# A minibinder on the surface of ribosome-binding factor A

The surface we are looking at is a patch of beta strands, together with the loops and helices beside them. It belongs to ribosome-binding factor A from Eubacteriales, and a 63-residue minibinder covers it with two helices. Every structure and every effect on binding that follows is inferred by computation, and none is an observation.

Here is the target: MPSNSNRIDRISEEVTRCLAELLPTVKDPRLSGPMLTVVRCEVTGDLRWCKVFLSVLGSYDEKQLKQGLKSASGFLRREVAHRLSLRYTPELIFVLDDSISRGAHISALINKLDIKPDEEDGNDADAQ

And here is the starting binder: SERAERYLKLFLKEVKEAIKEIDELRKKEGKGGISKKKLEKIIEYYFKVFRLQARKILALAAQ

Computed backbone of the complex, before any changes:
Amino acid sequence: MPSNSNRIDRISEEVTRCLAELLPTVKDPRLSGPMLTVVRCEVTGDLRWCKVFLSVLGSYDEKQLKQGLKSASGFLRREVAHRLSLRYTPELIFVLDDSISRGAHISALINKLDIKPDEEDGNDADAQ
Amino acid sequence: SERAERYLKLFLKEVKEAIKEIDELRKKEGKGGISKKKLEKIIEYYFKVFRLQARKILALAAQ
């Protein structure tokens, strides 16, 4: 029988596809400036939280964009729950990535991507 | 369309910047810099992002 992490990974992939289809349907003008791309989602093992990693292409006001995403989160949560038949709908946390566009250092990008450090077989814990 | 063309220009700029950063990281591999595994994950990330962005830009251009 598959482990809990395999099931969580599968749910995360399904949420990613679902949100990629749903996000373009949101008609909030606060979301209309940049091109938003759902890169991946990370659902926690208890299904309470879902980090949604968005790539941002183009100019935007960060506060306005976050407000638009917060406003849309209720709709997006309900649609995800409906499409995936989830009893417990995780709360969406949007993580914006425009690091290349803003000239940010690639090291900051790595930290955003790697919430579960695959290459850290105990070594990173010592270094921190 | 004008939106698709604008996003295409931004996209190409991001591809060029990503190539530059990947090359810089590659030169630091094994010299107290980035590990090969972490460099591979960065390349996979950019590849995934760029593919998704290109598909959206093409979809906009078809409108």

Each mutant is built on, and compared with, the best design so far, which we call the parent. Mutations are always in the binder.

## 1. E to W at position 17

E to W at position 17 is predicted to have essentially no effect on binding. In the parent, this first-helix glutamate rests against the target's I100. The tryptophan lies against the target's R102 and I106 instead, and the binder shifts. Binder R6 gains a hydrogen bond to the backbone of target S32, while binder Y7 loses its own to target G33. Gains and losses may simply cancel, and we keep the parent.

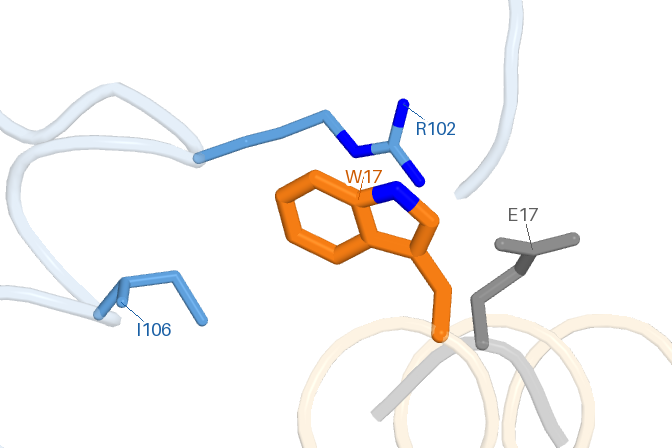
E to W at position 17 near target R102 and I106, with the old binder laid onto the new pose; the old side chain is gray, the new one orange and the target's residues blue. Each close-up shows one of several predicted models, with close polar atoms joined by dashes; the discussion ignores those that don't recur across predictions.

## 2. Y to Q at position 45

The change is Y to Q at position 45, and the predicted hold on the target is looser. From the second helix, the tyrosine touches the target's V39, L109 and L113 and hydrogen-bonds to its D97. The mutant has no reliable pose, so we cannot say what glutamine touches. It can form hydrogen bonds too, but presumably cannot replace the ring's broad surface or reach. The parent stays.

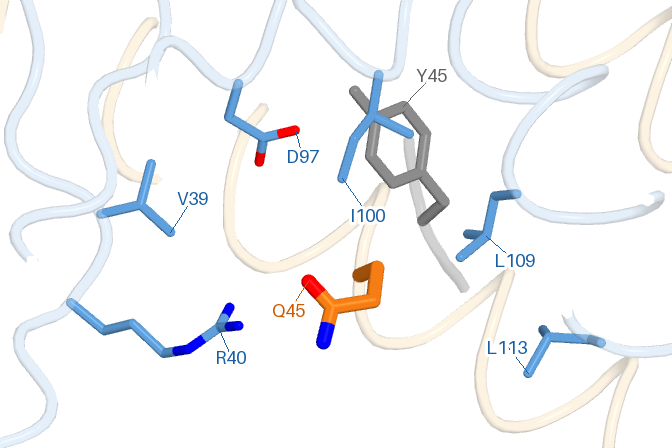
Y to Q at position 45, with target V39, D97, L109 and L113.

## 3. I to W at position 57

Our model suggests that I to W at position 57 greatly hinders recognition of the target. The isoleucine, late in the second helix, sits against the target's M35. With tryptophan, the binder cannot be placed with confidence. The large ring may not fit here, and we discard it.

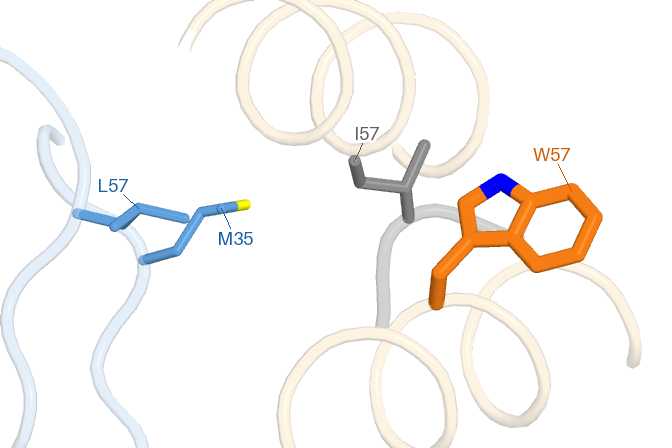
I to W at position 57, with target M35 and L57.

## 4. I to T at position 57

I to T at position 57 is predicted to weaken binding sharply, again leaving no trustworthy pose. Threonine is branched like isoleucine, but smaller and polar. Since both a larger and a smaller residue lose, the spot beside target M35 seems to call for a nonpolar side chain of about isoleucine's size. We keep the isoleucine.

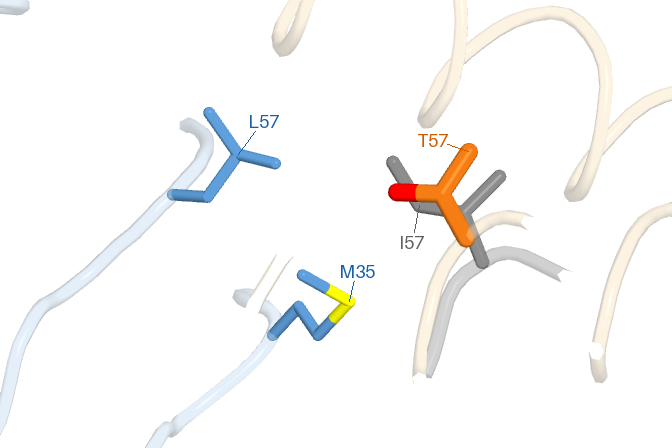
I to T at position 57 near target M35 and L57, with the mutant laid onto the parent's pose.

## 5. E to I at position 21

With E to I at position 21, the modelled hold becomes tighter. The glutamate, on the first helix, lies against the target's I106, whereas the isoleucine only grazes the target's A104 and L109. The binder shifts, and several contacts disappear, including that of binder Y45 with target L109. So the contacts do not explain the gain, although removing a charge from a nonpolar neighbourhood could help. This mutant becomes the parent.

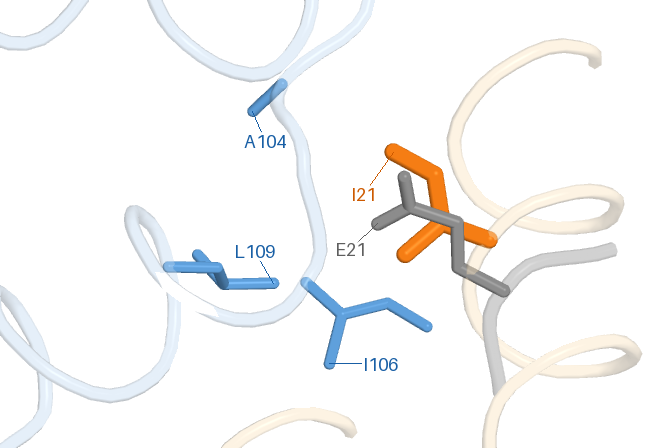
E to I at position 21, with target A104, I106 and L109.

## 6. Y to R at positions 7 and 45

Our model suggests that Y to R at position 7, together with Y to R at position 45, severely impairs recognition. Binder Y7, early in the first helix, hydrogen-bonds to the backbone of target G33 and covers target P34, M35 and L57. Binder Y45 hydrogen-bonds to target D97. Arginine could in principle pair with that aspartate, but no dependable pose emerges. Two rings go at once, so we cannot divide the blame, and the parent stands.

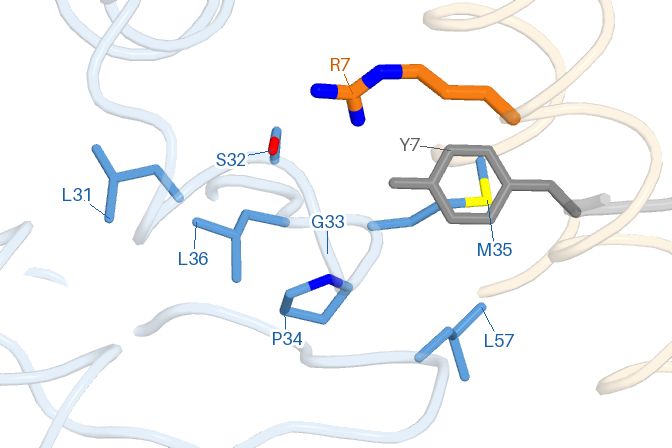
Y to R at position 7, with target G33, P34, M35 and L57.

## 7. K to R at position 41 and Y to F at position 46

K to R at position 41, with Y to F at position 46, is predicted to improve binding. Both are on the second helix. The lysine only brushes the target's N123, and the arginine is just as lightly engaged with the target's L113, D114 and E119. The phenylalanine keeps the tyrosine's contact with target I100 and adds target L109. Elsewhere, binder R3 gains a hydrogen bond to the backbone of target S32.

Dropping a hydroxyl beside nonpolar residues makes chemical sense, as does arginine near acidic ones, but neither is tested alone. Both mutations go forward.

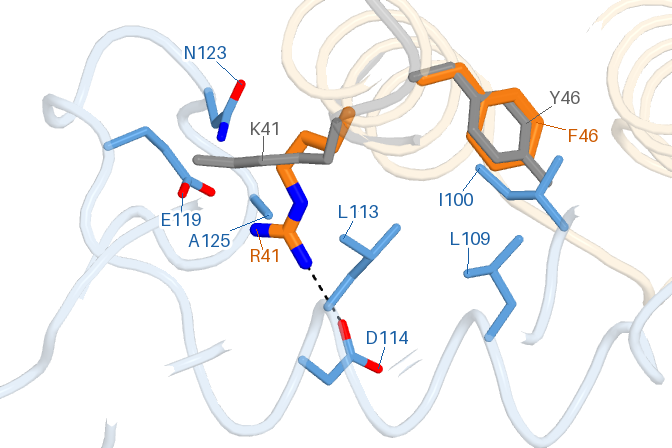
K to R at position 41 and Y to F at position 46, with target I100, L109, L113, D114 and E119.

## 8. E to P at position 14 and E to D at position 44

The changes are E to P at position 14 and E to D at position 44, and the predicted hold is far looser. Binder E14 stretches across the target's L57, I100 and S101, hydrogen-bonding to the S101 backbone. Proline keeps only I100. The binder shifts, and its Y7 lets go of target G33 and P34. Position 44, on the second helix, has no lasting target contact with either residue. Proline in the middle of a helix is the natural suspect, though it is not isolated. We keep the parent.

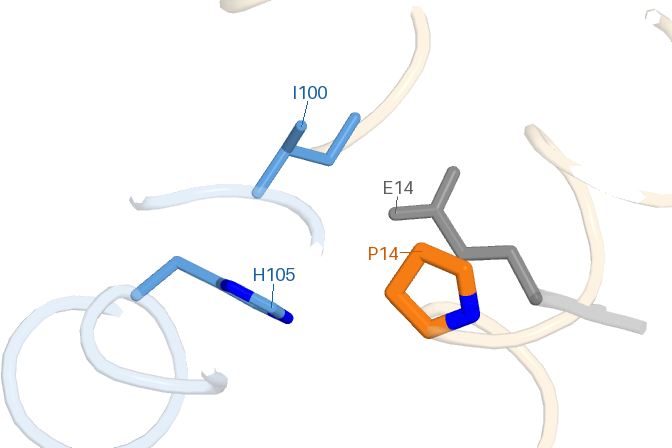
E to P at position 14 near target I100 and H105, with the old binder laid onto the new pose.

## 9. L to M at position 10 and E to D at position 14

Our model suggests that L to M at position 10, combined with E to D at position 14, hinders recognition. Methionine keeps the leucine's contact with target L57 and adds target G58. Aspartate still touches target I100 and S101, but loses L57 and the backbone hydrogen bond. The charge is unchanged, so its shorter reach may matter, though the methionine could also contribute. Neither is kept.

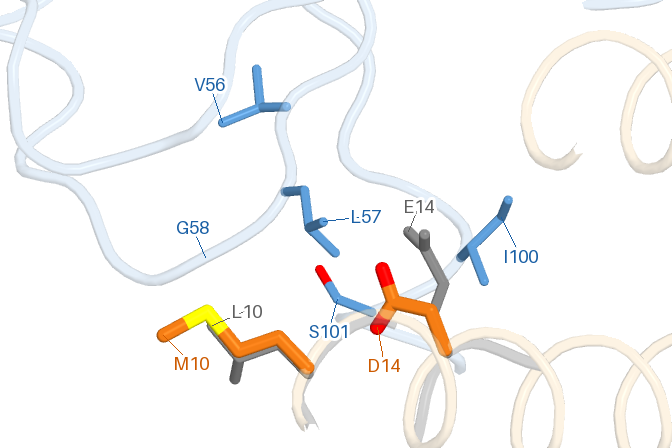
L to M at position 10 and E to D at position 14, with target L57, G58, I100 and S101.

## 10. Y to L at position 7

Y to L at position 7 is predicted to weaken binding. The tyrosine lies on the target's P34 and M35 and hydrogen-bonds to its G33 backbone. Leucine touches target M35 and L57, but gives up P34 and has no hydroxyl to offer. Binder R3 and E14 also lose their hydrogen bonds to the target. This loop appears to favor a ring with a polar tip, and the tyrosine stays.

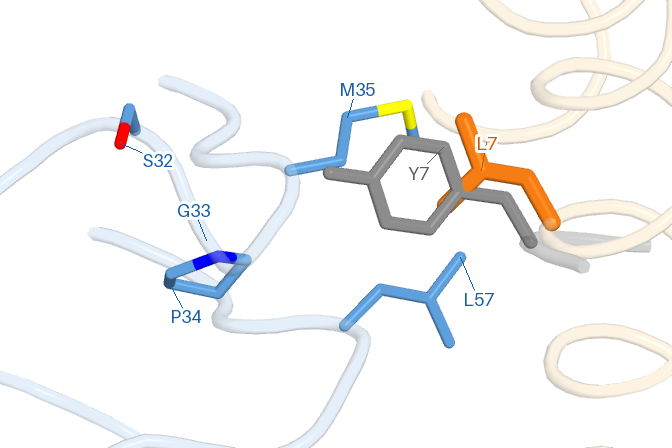
Y to L at position 7, with target G33, P34, M35 and L57.

## 11. L to A at position 10

For L to A at position 10, the computed hold is looser. Alanine still touches the target's L57, as leucine does, but presumably buries less of it. One helical turn away, binder E14 loses its hydrogen bond to target S101. We stay with leucine.

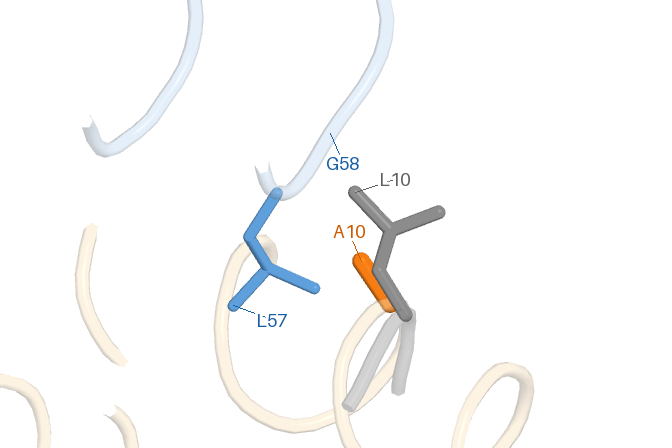
L to A at position 10, with target L57 and G58.

## 12. E to T at position 14 and E to D at position 44

Our model suggests that E to T at position 14, paired with E to D at position 44, hinders recognition. Threonine touches only the target's I100, giving up L57 and S101, and position 44 again makes no persistent contact. Every shorter residue tried at position 14 loses target L57, which hints that length matters, but each comes with a second mutation. The parent is unchanged.

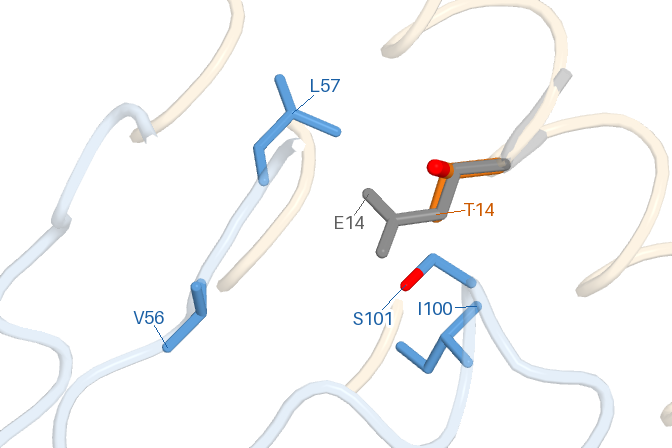
E to T at position 14, with target L57, I100 and S101.

## 13. E to G at position 44

E to G at position 44 is expected to weaken binding. Neither residue holds a steady contact with the target, so there is no direct explanation, although binder E14 loses its hydrogen bond to target S101. Glycine may make the second helix less stable. We discard it, and note that the earlier aspartate here, also a poorer helix former than glutamate, need not be harmless.

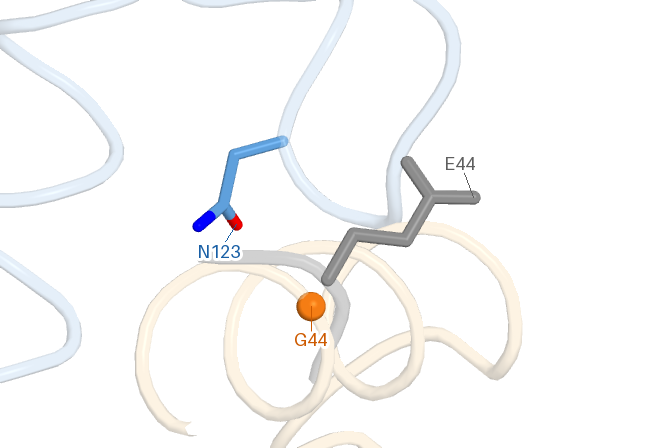
E to G at position 44, with target N123.

## 14. L to S at position 10 and K to V at position 56

The changes are L to S at position 10 and K to V at position 56, and the predicted hold is much looser. Serine still touches target L57, but is small and polar. On the second helix, the lysine lies along target M35 and T37, while valine reaches only M35. Binder Y7 gains a hydrogen bond to the backbone of target S32, evidently too little to compensate. Either shortened side chain may be costly, and we keep neither.

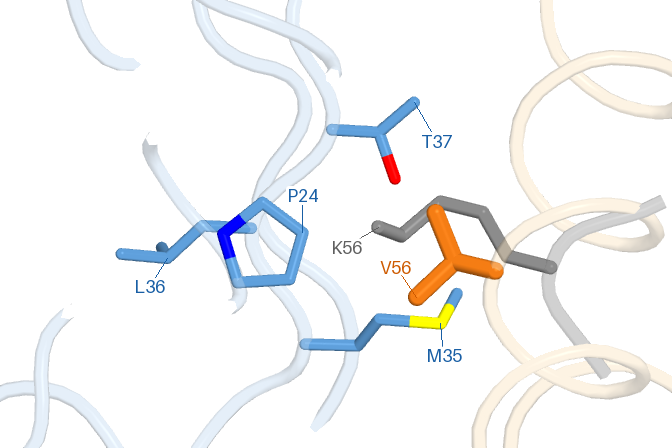
K to V at position 56, with target M35, L36 and T37.

## 15. K to Q at position 56

Our model suggests that K to Q at position 56 enhances recognition of the target. Glutamine keeps the lysine's contacts with target M35 and T37, and adds hydrogen bonds to T37 and to the backbone of target L36. An amide can both donate and accept, which probably suits this strand. Binder I21 also meets target I106. Binder E14 loses its hydrogen bond to target S101, so that bond is apparently dispensable. This mutant becomes the parent.

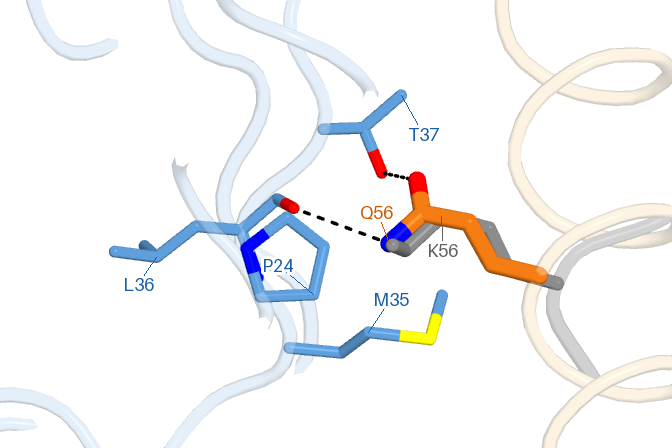
K to Q at position 56, with target M35, L36 and T37.

## 16. Y to L at position 7 and Q to H at position 53

Y to L at position 7, with Q to H at position 53, is predicted to weaken binding greatly. Leucine keeps only target M35, losing P34 and the tyrosine's hydrogen bonds to the target's S32 and G33 backbone. Histidine, on the second helix, retains the glutamine's contact with target M35 and its hydrogen bond to S55, and adds L57 and a hydrogen bond to T37. But the binder shifts, and its K48 comes away from target V39.

The leucine already loses by itself on an earlier parent, so histidine's share is uncertain. Extra contacts at one position do not guarantee a better complex, and the parent stays.

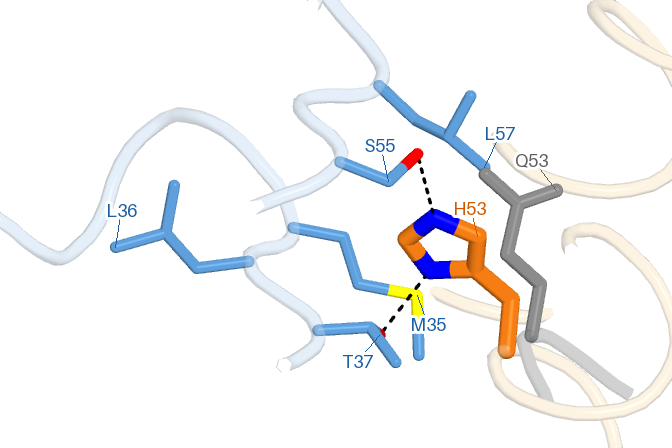
Q to H at position 53, with target M35, T37, S55 and L57.

## What this target wants

The best design is mutant 15, which carries E to I at position 21, K to R at position 41, Y to F at position 46 and K to Q at position 56. It has a confidently modelled interface and is predicted to bind far better than the starting binder.

Its sequence is: SERAERYLKLFLKEVKEAIKIIDELRKKEGKGGISKKKLERIIEYFFKVFRLQARQILALAAQ

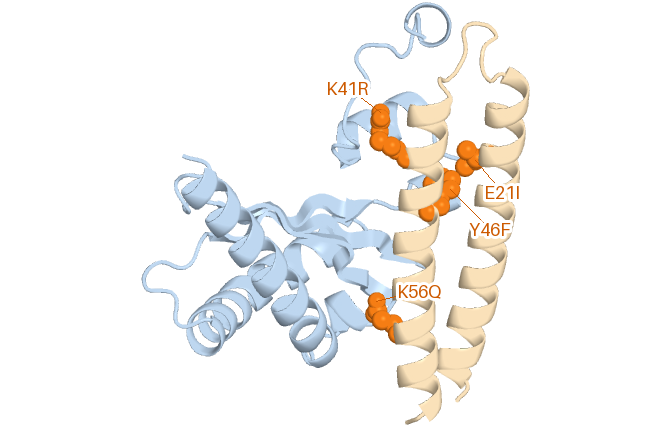
The whole final complex, with the target pale blue, the binder pale orange and the side chains that differ from the start as orange spheres.

On the binder's first helix, the predictions favor tyrosine at position 7, covering target P34 and M35 while hydrogen-bonding to the neighbouring backbone. They favor leucine at position 10 against target L57, a nonpolar residue at 21 near target I106 and, less certainly, a long side chain such as glutamate at 14.

On the second helix, they favor tyrosine at 45 facing target D97, glutamine at 56 bonding to target L36 and T37, and isoleucine at 57 against target M35. Arginine at 41 and phenylalanine at 46, the latter on target I100, are supported only as a pair. Binder K48 and Q53 supply further hydrogen bonds to target V39 and S55, though neither is tested alone.

The predictions argue against replacing the tyrosines at 7 and 45, shrinking position 10, or putting a bulky or small polar residue at 57. They also discourage glycine, and probably proline, within the helices, even at a position that makes no steady contact with the target.